Q: How does an antibody grip a mostly helical surface where acidic, basic and greasy side chains lie close together? That is the problem at this site on the barrier-to-autointegration factor-like protein of Mercenaria mercenaria.

The target: MPSKKVKKFASEPVGNKHVSEVGGIGEKFGKQLEEEDYEYAKDLLIEFMRLGETERRFKRFLGKLLPRANTKHIQDCYESVAGWCDNYPKEKYLLLYPKHESEE

The starting Fv: VH: EVQLVESGGGLVQPGRSLRLSCAASGFVLRYYLMHWVRQVPGKGLEWVSGINPISGSTGYVKSVKGRFTISRDNAKNSLYLQMNSLRAEDTALYYCVKQMITSSSPHGLESWGQGTLVTVSS VL: DIQMTQSPSTLSASVGDRVTITCRASQSISNRLAWYQQKPGKAPKFLIYKAKKLHRGTPSRFSGSGDGTEFSLTISSLQPDDFATYYCLEYVHLPLTFGQGTKVEIK

Predicted starting complex, target first:
């Protein structure tokens, strides 16, 4: 069963949420991701889309960046980003093409 | 797993054309900065061309500008280099390369294919 | 256009030596500098980006330093696997420019 954090993340607009708001990502893993330029939750969503929204590819990516993360951390993070993309199928493309930030 | 497989190299006479292909797997090519880099056997690396997937901007090293065209086919997840008016100086091993991107920040050239050899000789 | 100058062109060293390779840019490139290792018949291997950040899988004996126009790659204790040619790359924006390479050979 998805955790409360996973369900919350997937059911809300992502905005500029910090990466530690993603299910499976706490303060420690959030700081590690920040050091790799993944400061915002949307950065993981973008990476998930760049990997073709593929569970195996995304989990491999996470495992390489977060070598101390266990299977539950990785699963929760995947379920968070996949669930969000399922709930916001049109809005995810605005993350790839940030109209108001890149076109000004 | 990221894989880049180049093809289309061969032996051709000066003034002729070749089209290089790069089949990408393990990632969605249209979301990455993609490049061609060449290397004369026993010599150094030379960047040849690149394409920004979002803006559509392309770039070329001065010696190939006007002769070479980088392009892509997003449906086939493939990158191309059309090489016209080939010269002996274009003889090299040509690599297809994916640039590293973290979030929106590009970094170095991360993933390389095995290369395809182009030989331009009379 | 940005010019990248590596030195030395060739470096002879023994296992265990501390080796330093330098790369100079003709104008400031901030920290947008990468290092590559290449062995004969192989594609280049990505070692370092942001001048100092080790790419995943790069051994800790490798380190990078510098910003602006002057950069170096240091191997703290040369191993047999480290005999190779090394390249720097500036990646500010297109066009990208490699240094000419530094070959590290057995003394």
């Amino acid at each position: 069963m998805p955790s409360k954090k996973v369900k919350k993340f997937a059911s809300e607009p992502v905005g500029n949420k910090h990466v530690s708001e993603v299910g499976g990502i706490g303060e420690k893993f959030g700081k590690q991701l920040e050091e790799e330029d993944y400061e915002y939750a949307k950065d993981l969503l973008i990476e998930f889309m760049r990997l073709g929204e593929t569970e195996r590819r995304f989990k491999r990516f996470l495992g390489k960046l977060l070598p101390r993360a266990n299977t539950k951390h990785i699963q929760d993070c995947y379920e968070s980003v996949a669930g969000w993309c399922d709930n916001y199928p049109k809005e995810k493309y605005l993350l790839l093409y940030p109209k108001h930030e890149s076109e000004e | 797993e990221v894989q880049l497989v180049e093809s289309g190299g061969g032996l051709v006479q000066p003034g002729r054309s070749l089209r290089l292909s790069c089949a990408a797997s393990g990632f969605v090519l249209r979301y990455y900065l993609m490049h061609w880099v060449r290397q004369v056997p026993g010599k150094g690396l030379e960047w040849v061309s690149g394409i920004n997937p979002i803006s559509g901007s392309t770039g070329y090293v001065k010696s190939v500008k006007g002769r070479f065209t980088i392009s892509r086919d997003n449906a086939k997840n493939s990158l191309y280099l059309q090489m016209n008016s080939l010269r002996a100086e274009d003889t090299a091993l040509y690599y297809c390369v994916k640039q590293m991107i973290t979030s929106s920040s590009p970094h170095g050239l991360e993933s390389w294919g095995q290369g395809t050899l182009v030989t331009v000789s009379s | 256009d940005i010019q990248m100058t590596q030195s030395p062109s060739t470096l002879s060293a023994s296992v265990g030596d501390r080796v330093t390779i330098t790369c100079r840019a003709s104008q400031s490139i901030s920290n947008r500098l990468a290092w590559y290792q290449q062995k004969p018949g192989k594609a280049p291997k990505f070692l370092i980006y942001k001048a100092k950040k080790l790419h995943r899988g790069t051994p800790s004996r490798f380190s990078g330093s510098g910003d602006g126009t002057e950069f170096s790659l240091t191997i703290s204790s040369l191993q047999p696997d480290d005999f190779a040619t090394y390249y720097c790359l500036e990646y500010v924006h297109l066009p990208l420019t490699f240094g000419q390479g530094t070959k590290v050979e057995i003394k």

A: Buried polar groups need partners, and nonpolar ones need a close fit. Every structure here is computed, and each effect rests on a model's assessment of the interface, with nothing measured. HC and LC mark the binder's heavy and light chains, each numbered sequentially; residues without a chain label are the target's. The reference is the best design so far.

Q: Briefly, what does HC I101->D do to binding?

A: It improves predicted binding and becomes the reference. In CDR-H3, isoleucine rests against R50, whereas aspartate hydrogen-bonds to it through the backbone. HC I54 also gains contact with L96, HC S105 meets D37, and HC T102 bonds to the D37 backbone. A negative charge plausibly suits the nearby arginine.

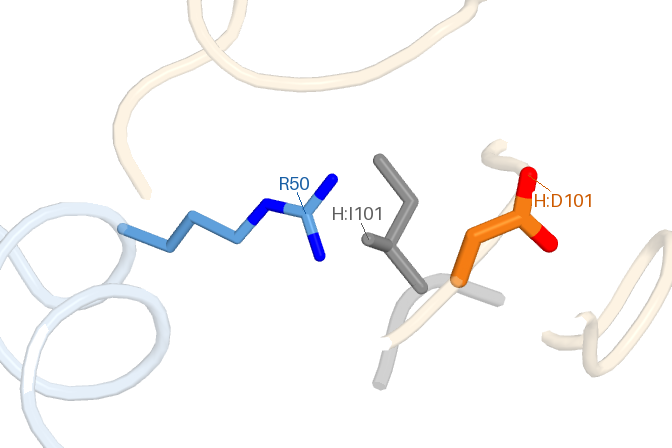
HC I101->D beside R50, with the old side chain gray, the new one orange and target residues blue. Each close-up shows one of several predicted models, with close polar atoms joined by dashes; the description keeps to bonds found in a majority of the models.

Q: Is HC D101->F a stronger binder than the reference?

A: No, it is predicted to be far weaker. No reliable pose emerges, so it is only an inference that R50 prefers a small acid to a bulky ring.

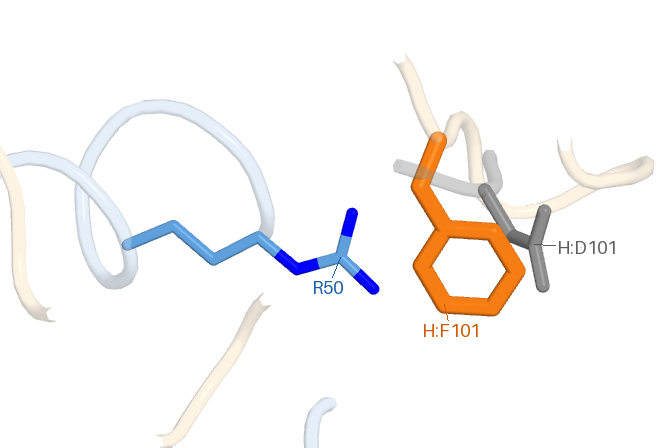
HC D101->F beside the target's R50.

Q: Would HC S55->R/G56->R/S105->Y be preferred for engaging the target?

A: No, the reference is expected to bind far better. In its CDR-H2, HC S55 grazes Y97 and E101 and HC G56 has no stable contact, while HC S105 in CDR-H3 lies against D37. Three larger side chains may crowd the loops, but the variant cannot be placed with confidence.

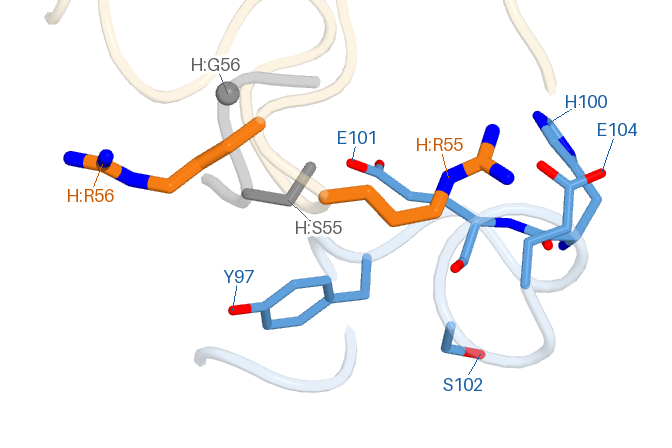
HC S55->R/G56->R near the target's Y97, H100 and E101.

Q: Does LC L94->Y bind the target more tightly?

A: No, modelled binding is much weaker, with no dependable pose. This CDR-L3 leucine has no lasting target contact, so contacts do not explain the loss.

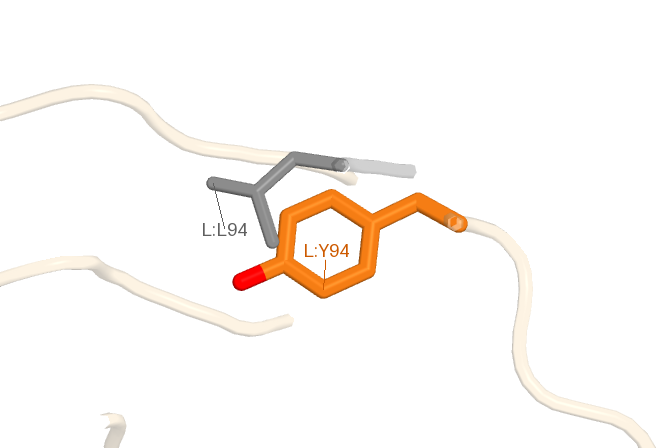
LC L94->Y, with no target residue close enough to draw.

Q: Tell me whether HC Y31->L/P53->Q/T102->A gains or loses affinity.

A: It loses a great deal of predicted affinity, and its placement is uncertain. In the reference, HC Y31 in CDR-H1 nestles against M49, R50 and L96, HC P53 in CDR-H2 meets P98, and HC T102 in CDR-H3 touches Y38 and bonds to the D37 backbone. Disturbing any of these could be responsible.

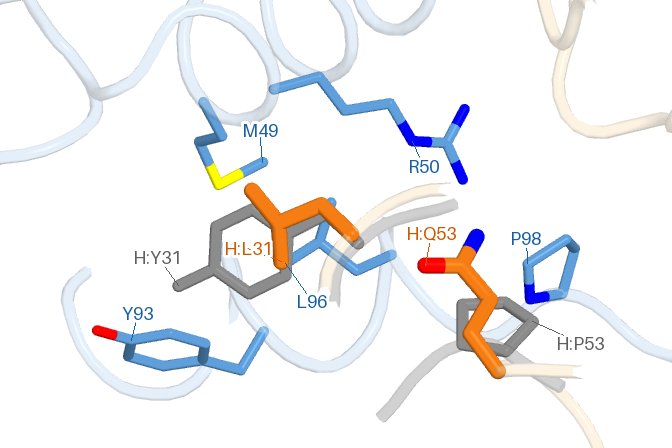
HC Y31->L/P53->Q with the target's M49, R50, L96 and P98.

Q: And the effect of HC Y31->V/N52->Q/T102->K on binding?

A: It severely impairs computed binding, leaving no trustworthy pose. HC N52 in CDR-H2 only brushes E101, so suspicion falls on the lost tyrosine ring and threonine hydroxyl, though neither change is isolated.

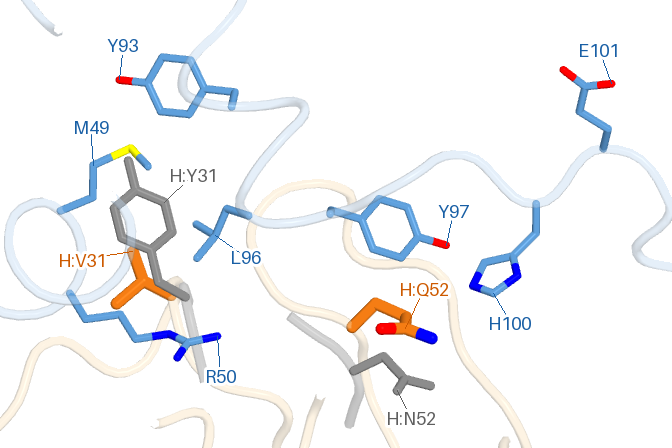
HC Y31->V/N52->Q with the target's M49, R50, L96 and E101.

Q: Is HC T102->N alone stronger than the reference?

A: No, it is predicted to be much weaker, with an unresolved pose. Asparagine can also hydrogen-bond, so polarity alone seems insufficient. Threonine's compact, branched shape may matter beside D37 and Y38.

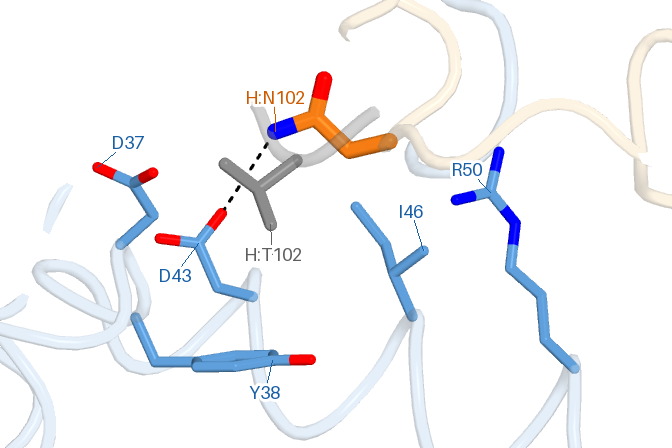
HC T102->N with the target's D37, Y38 and D43.

Q: Would HC Y32->Q/HC S104->T/LC H93->K be preferred over the reference?

A: Yes, it binds better in the model, and all three changes carry forward. In CDR-H1, glutamine keeps tyrosine's contact with R50 and adds a hydrogen bond. In CDR-H3, threonine settles against Y40, which serine only skims. The CDR-L3 position has no steady contact before or after.

HC D101 now forms a salt bridge with R50, while HC T102 loses its D37 backbone bond and Y38 contact, and HC S105 leaves D37. Better pairing around R50 may outweigh those losses, but the credit belongs to the set.

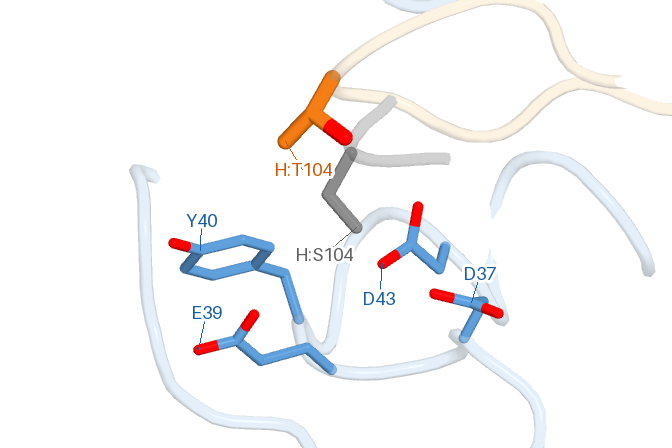
HC S104->T among the target's D37, E39, Y40 and D43.

Q: Does HC F27->A/HC Y31->W/LC Y49->F bind more tightly than this reference?

A: No, predicted binding is far weaker, and no pose is convincing. In the reference, HC F27 in CDR-H1 grazes R50 and R57, HC Y31 fits against M49, R50, Y93 and L96, and framework LC Y49 hydrogen-bonds to D37. Lost loop support, an oversized ring or the missing hydroxyl could each contribute.

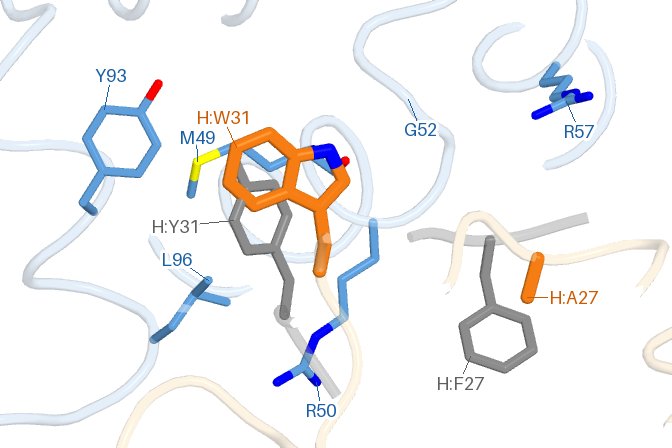
HC F27->A/Y31->W near the target's M49, R50, R57, Y93 and L96.

Q: Does HC S55->A/HC S103->V/LC K53->T gain or lose affinity?

A: Its computed affinity drops sharply, with no reliable structure to inspect. HC S55 only brushes P98, but HC S103 in CDR-H3 bonds to D43 through both side chain and backbone, and LC K53 in CDR-L2 bonds to the E35 backbone. Valine's lack of a hydroxyl and threonine's shorter reach are both plausible causes.

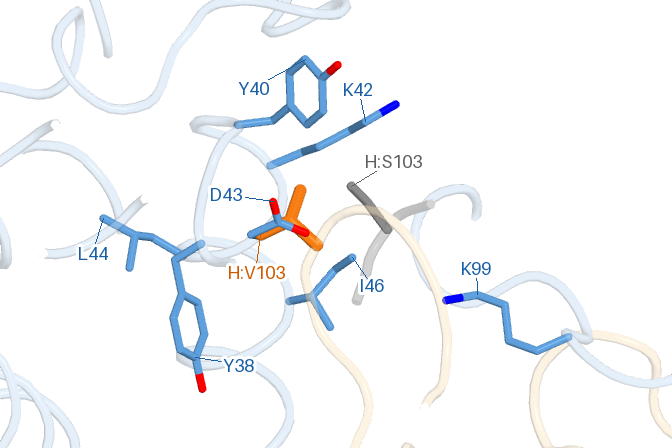
HC S103->V near the target's Y40, K42 and D43.

Q: Briefly, LC H55->K/V92->Y and binding?

A: Predicted binding improves, making this the reference. Neither position, in CDR-L2 and CDR-L3 respectively, holds a steady target contact before or after. The pose shifts and HC H107 comes to rest on D37, so the benefit may be indirect.

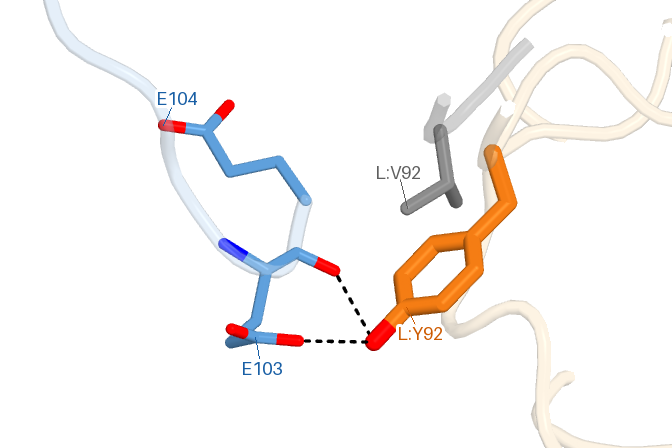
LC V92->Y with the target's E103 and E104.

Q: Is HC N52->E/HC D101->F/LC R32->H a stronger binder?

A: No, it is modelled as weaker. In a shifted pose, HC E52 trades packing on P98 for a hydrogen bond to H100, and LC H32 in CDR-L1 gains contact with E101. HC F101 keeps the backbone bond and lies against R50 and P98, but R50 loses both its salt bridge and its bond from HC Q32. The added contacts apparently fail to compensate.

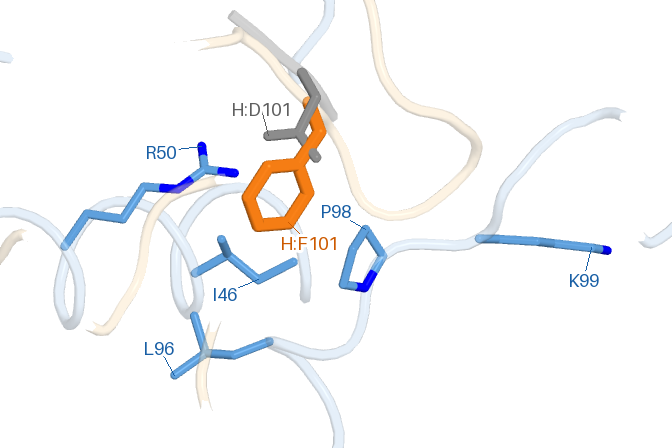
HC D101->F among the target's I46, R50, L96 and P98.

Q: Would HC Q32->E/HC D101->F/LC R32->H be preferred?

A: No, the reference is expected to bind far better. This variant alters two polar partners of R50 and has no credible pose. An acid at HC position 32 does not appear to replace the one at HC position 101 in this combination.

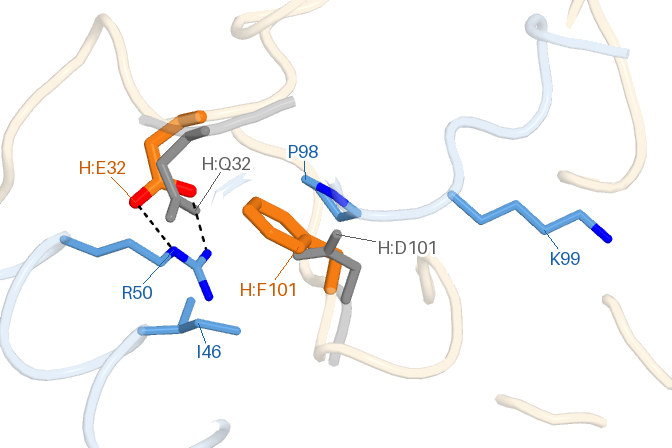
HC Q32->E/D101->F with the target's I46, R50, P98 and K99.

Q: Does HC V28->L/LC Y92->F hold the target more tightly?

A: No, computed binding is much weaker. In CDR-H1, leucine keeps valine's backbone bond to R50 but leans on G52 instead, and HC N52 and HC P53 both lose P98. The longer side chain may displace the loops. LC position 92 still lacks a stable contact, though its lost hydroxyl could also matter.

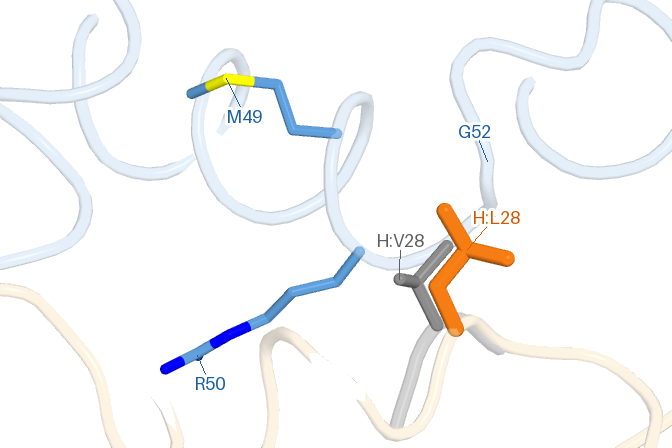
HC V28->L beside the target's M49, R50 and G52.

Q: Tell me whether HC I54->F gains or loses affinity.

A: It loses predicted affinity. Both side chains contact L96 and Y97 from CDR-H2, but with phenylalanine, HC N52 and HC P53 leave P98 and HC Q32 loses its bond to R50. The larger ring probably nudges other contacts out of place.

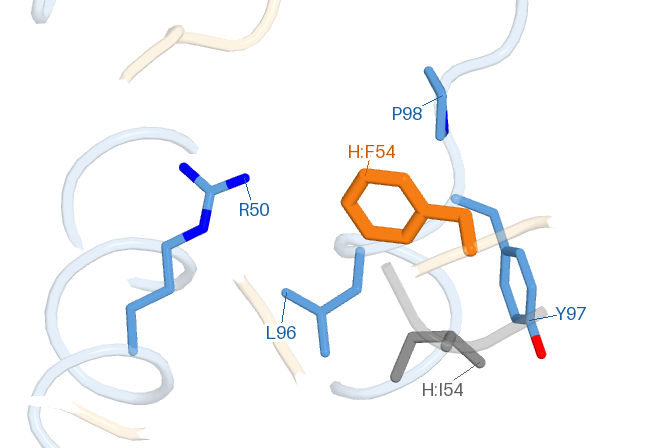
HC I54->F with the target's R50, L96, Y97 and P98.

Q: Which design comes out best overall?

A: The one carrying HC Y32->Q/I101->D/S104->T and LC H55->K/V92->Y/H93->K. It is predicted to bind far better than the start, with a confidently modelled interface.

Its sequence: VH: EVQLVESGGGLVQPGRSLRLSCAASGFVLRYQLMHWVRQVPGKGLEWVSGINPISGSTGYVKSVKGRFTISRDNAKNSLYLQMNSLRAEDTALYYCVKQMDTSTSPHGLESWGQGTLVTVSS VL: DIQMTQSPSTLSASVGDRVTITCRASQSISNRLAWYQQKPGKAPKFLIYKAKKLKRGTPSRFSGSGDGTEFSLTISSLQPDDFATYYCLEYYKLPLTFGQGTKVEIK

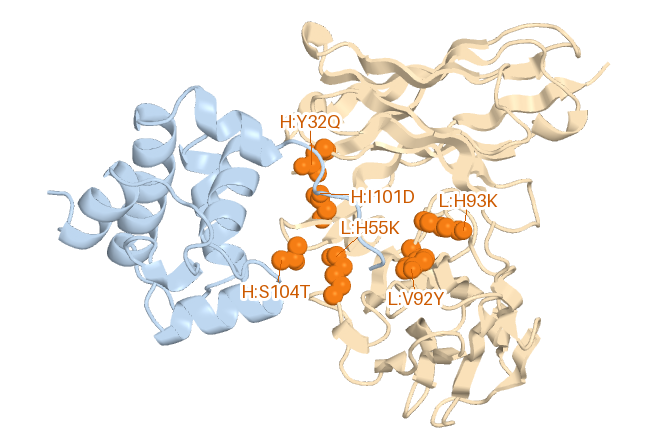
The final complex, with the target pale blue, the binder pale orange and side chains that differ from the start as orange spheres.

Q: What does this target want from a binder?

A: The predictions favor surrounding R50 with an acid at HC 101, a hydrogen-bonding amide at HC 32, and valine and tyrosine at HC 28 and HC 31 for packing and backbone bonds. Along L96, Y97 and P98, they favor the modest bulk of HC N52, HC P53 and HC I54.

On the acidic side, the favored design offers D43 the hydroxyl of HC S103, and D37 the hydroxyl of LC Y49 and the positive charges of LC K50 and LC K53. Threonines at HC 102 and HC 104 rest on D37 and Y40. Several of these preferences come only from modelled contacts or grouped changes.

The clearest things to avoid are phenylalanine at HC 101 or HC 54, asparagine at HC 102 and tyrosine at LC 94, where even a position without steady target contact affects predicted binding.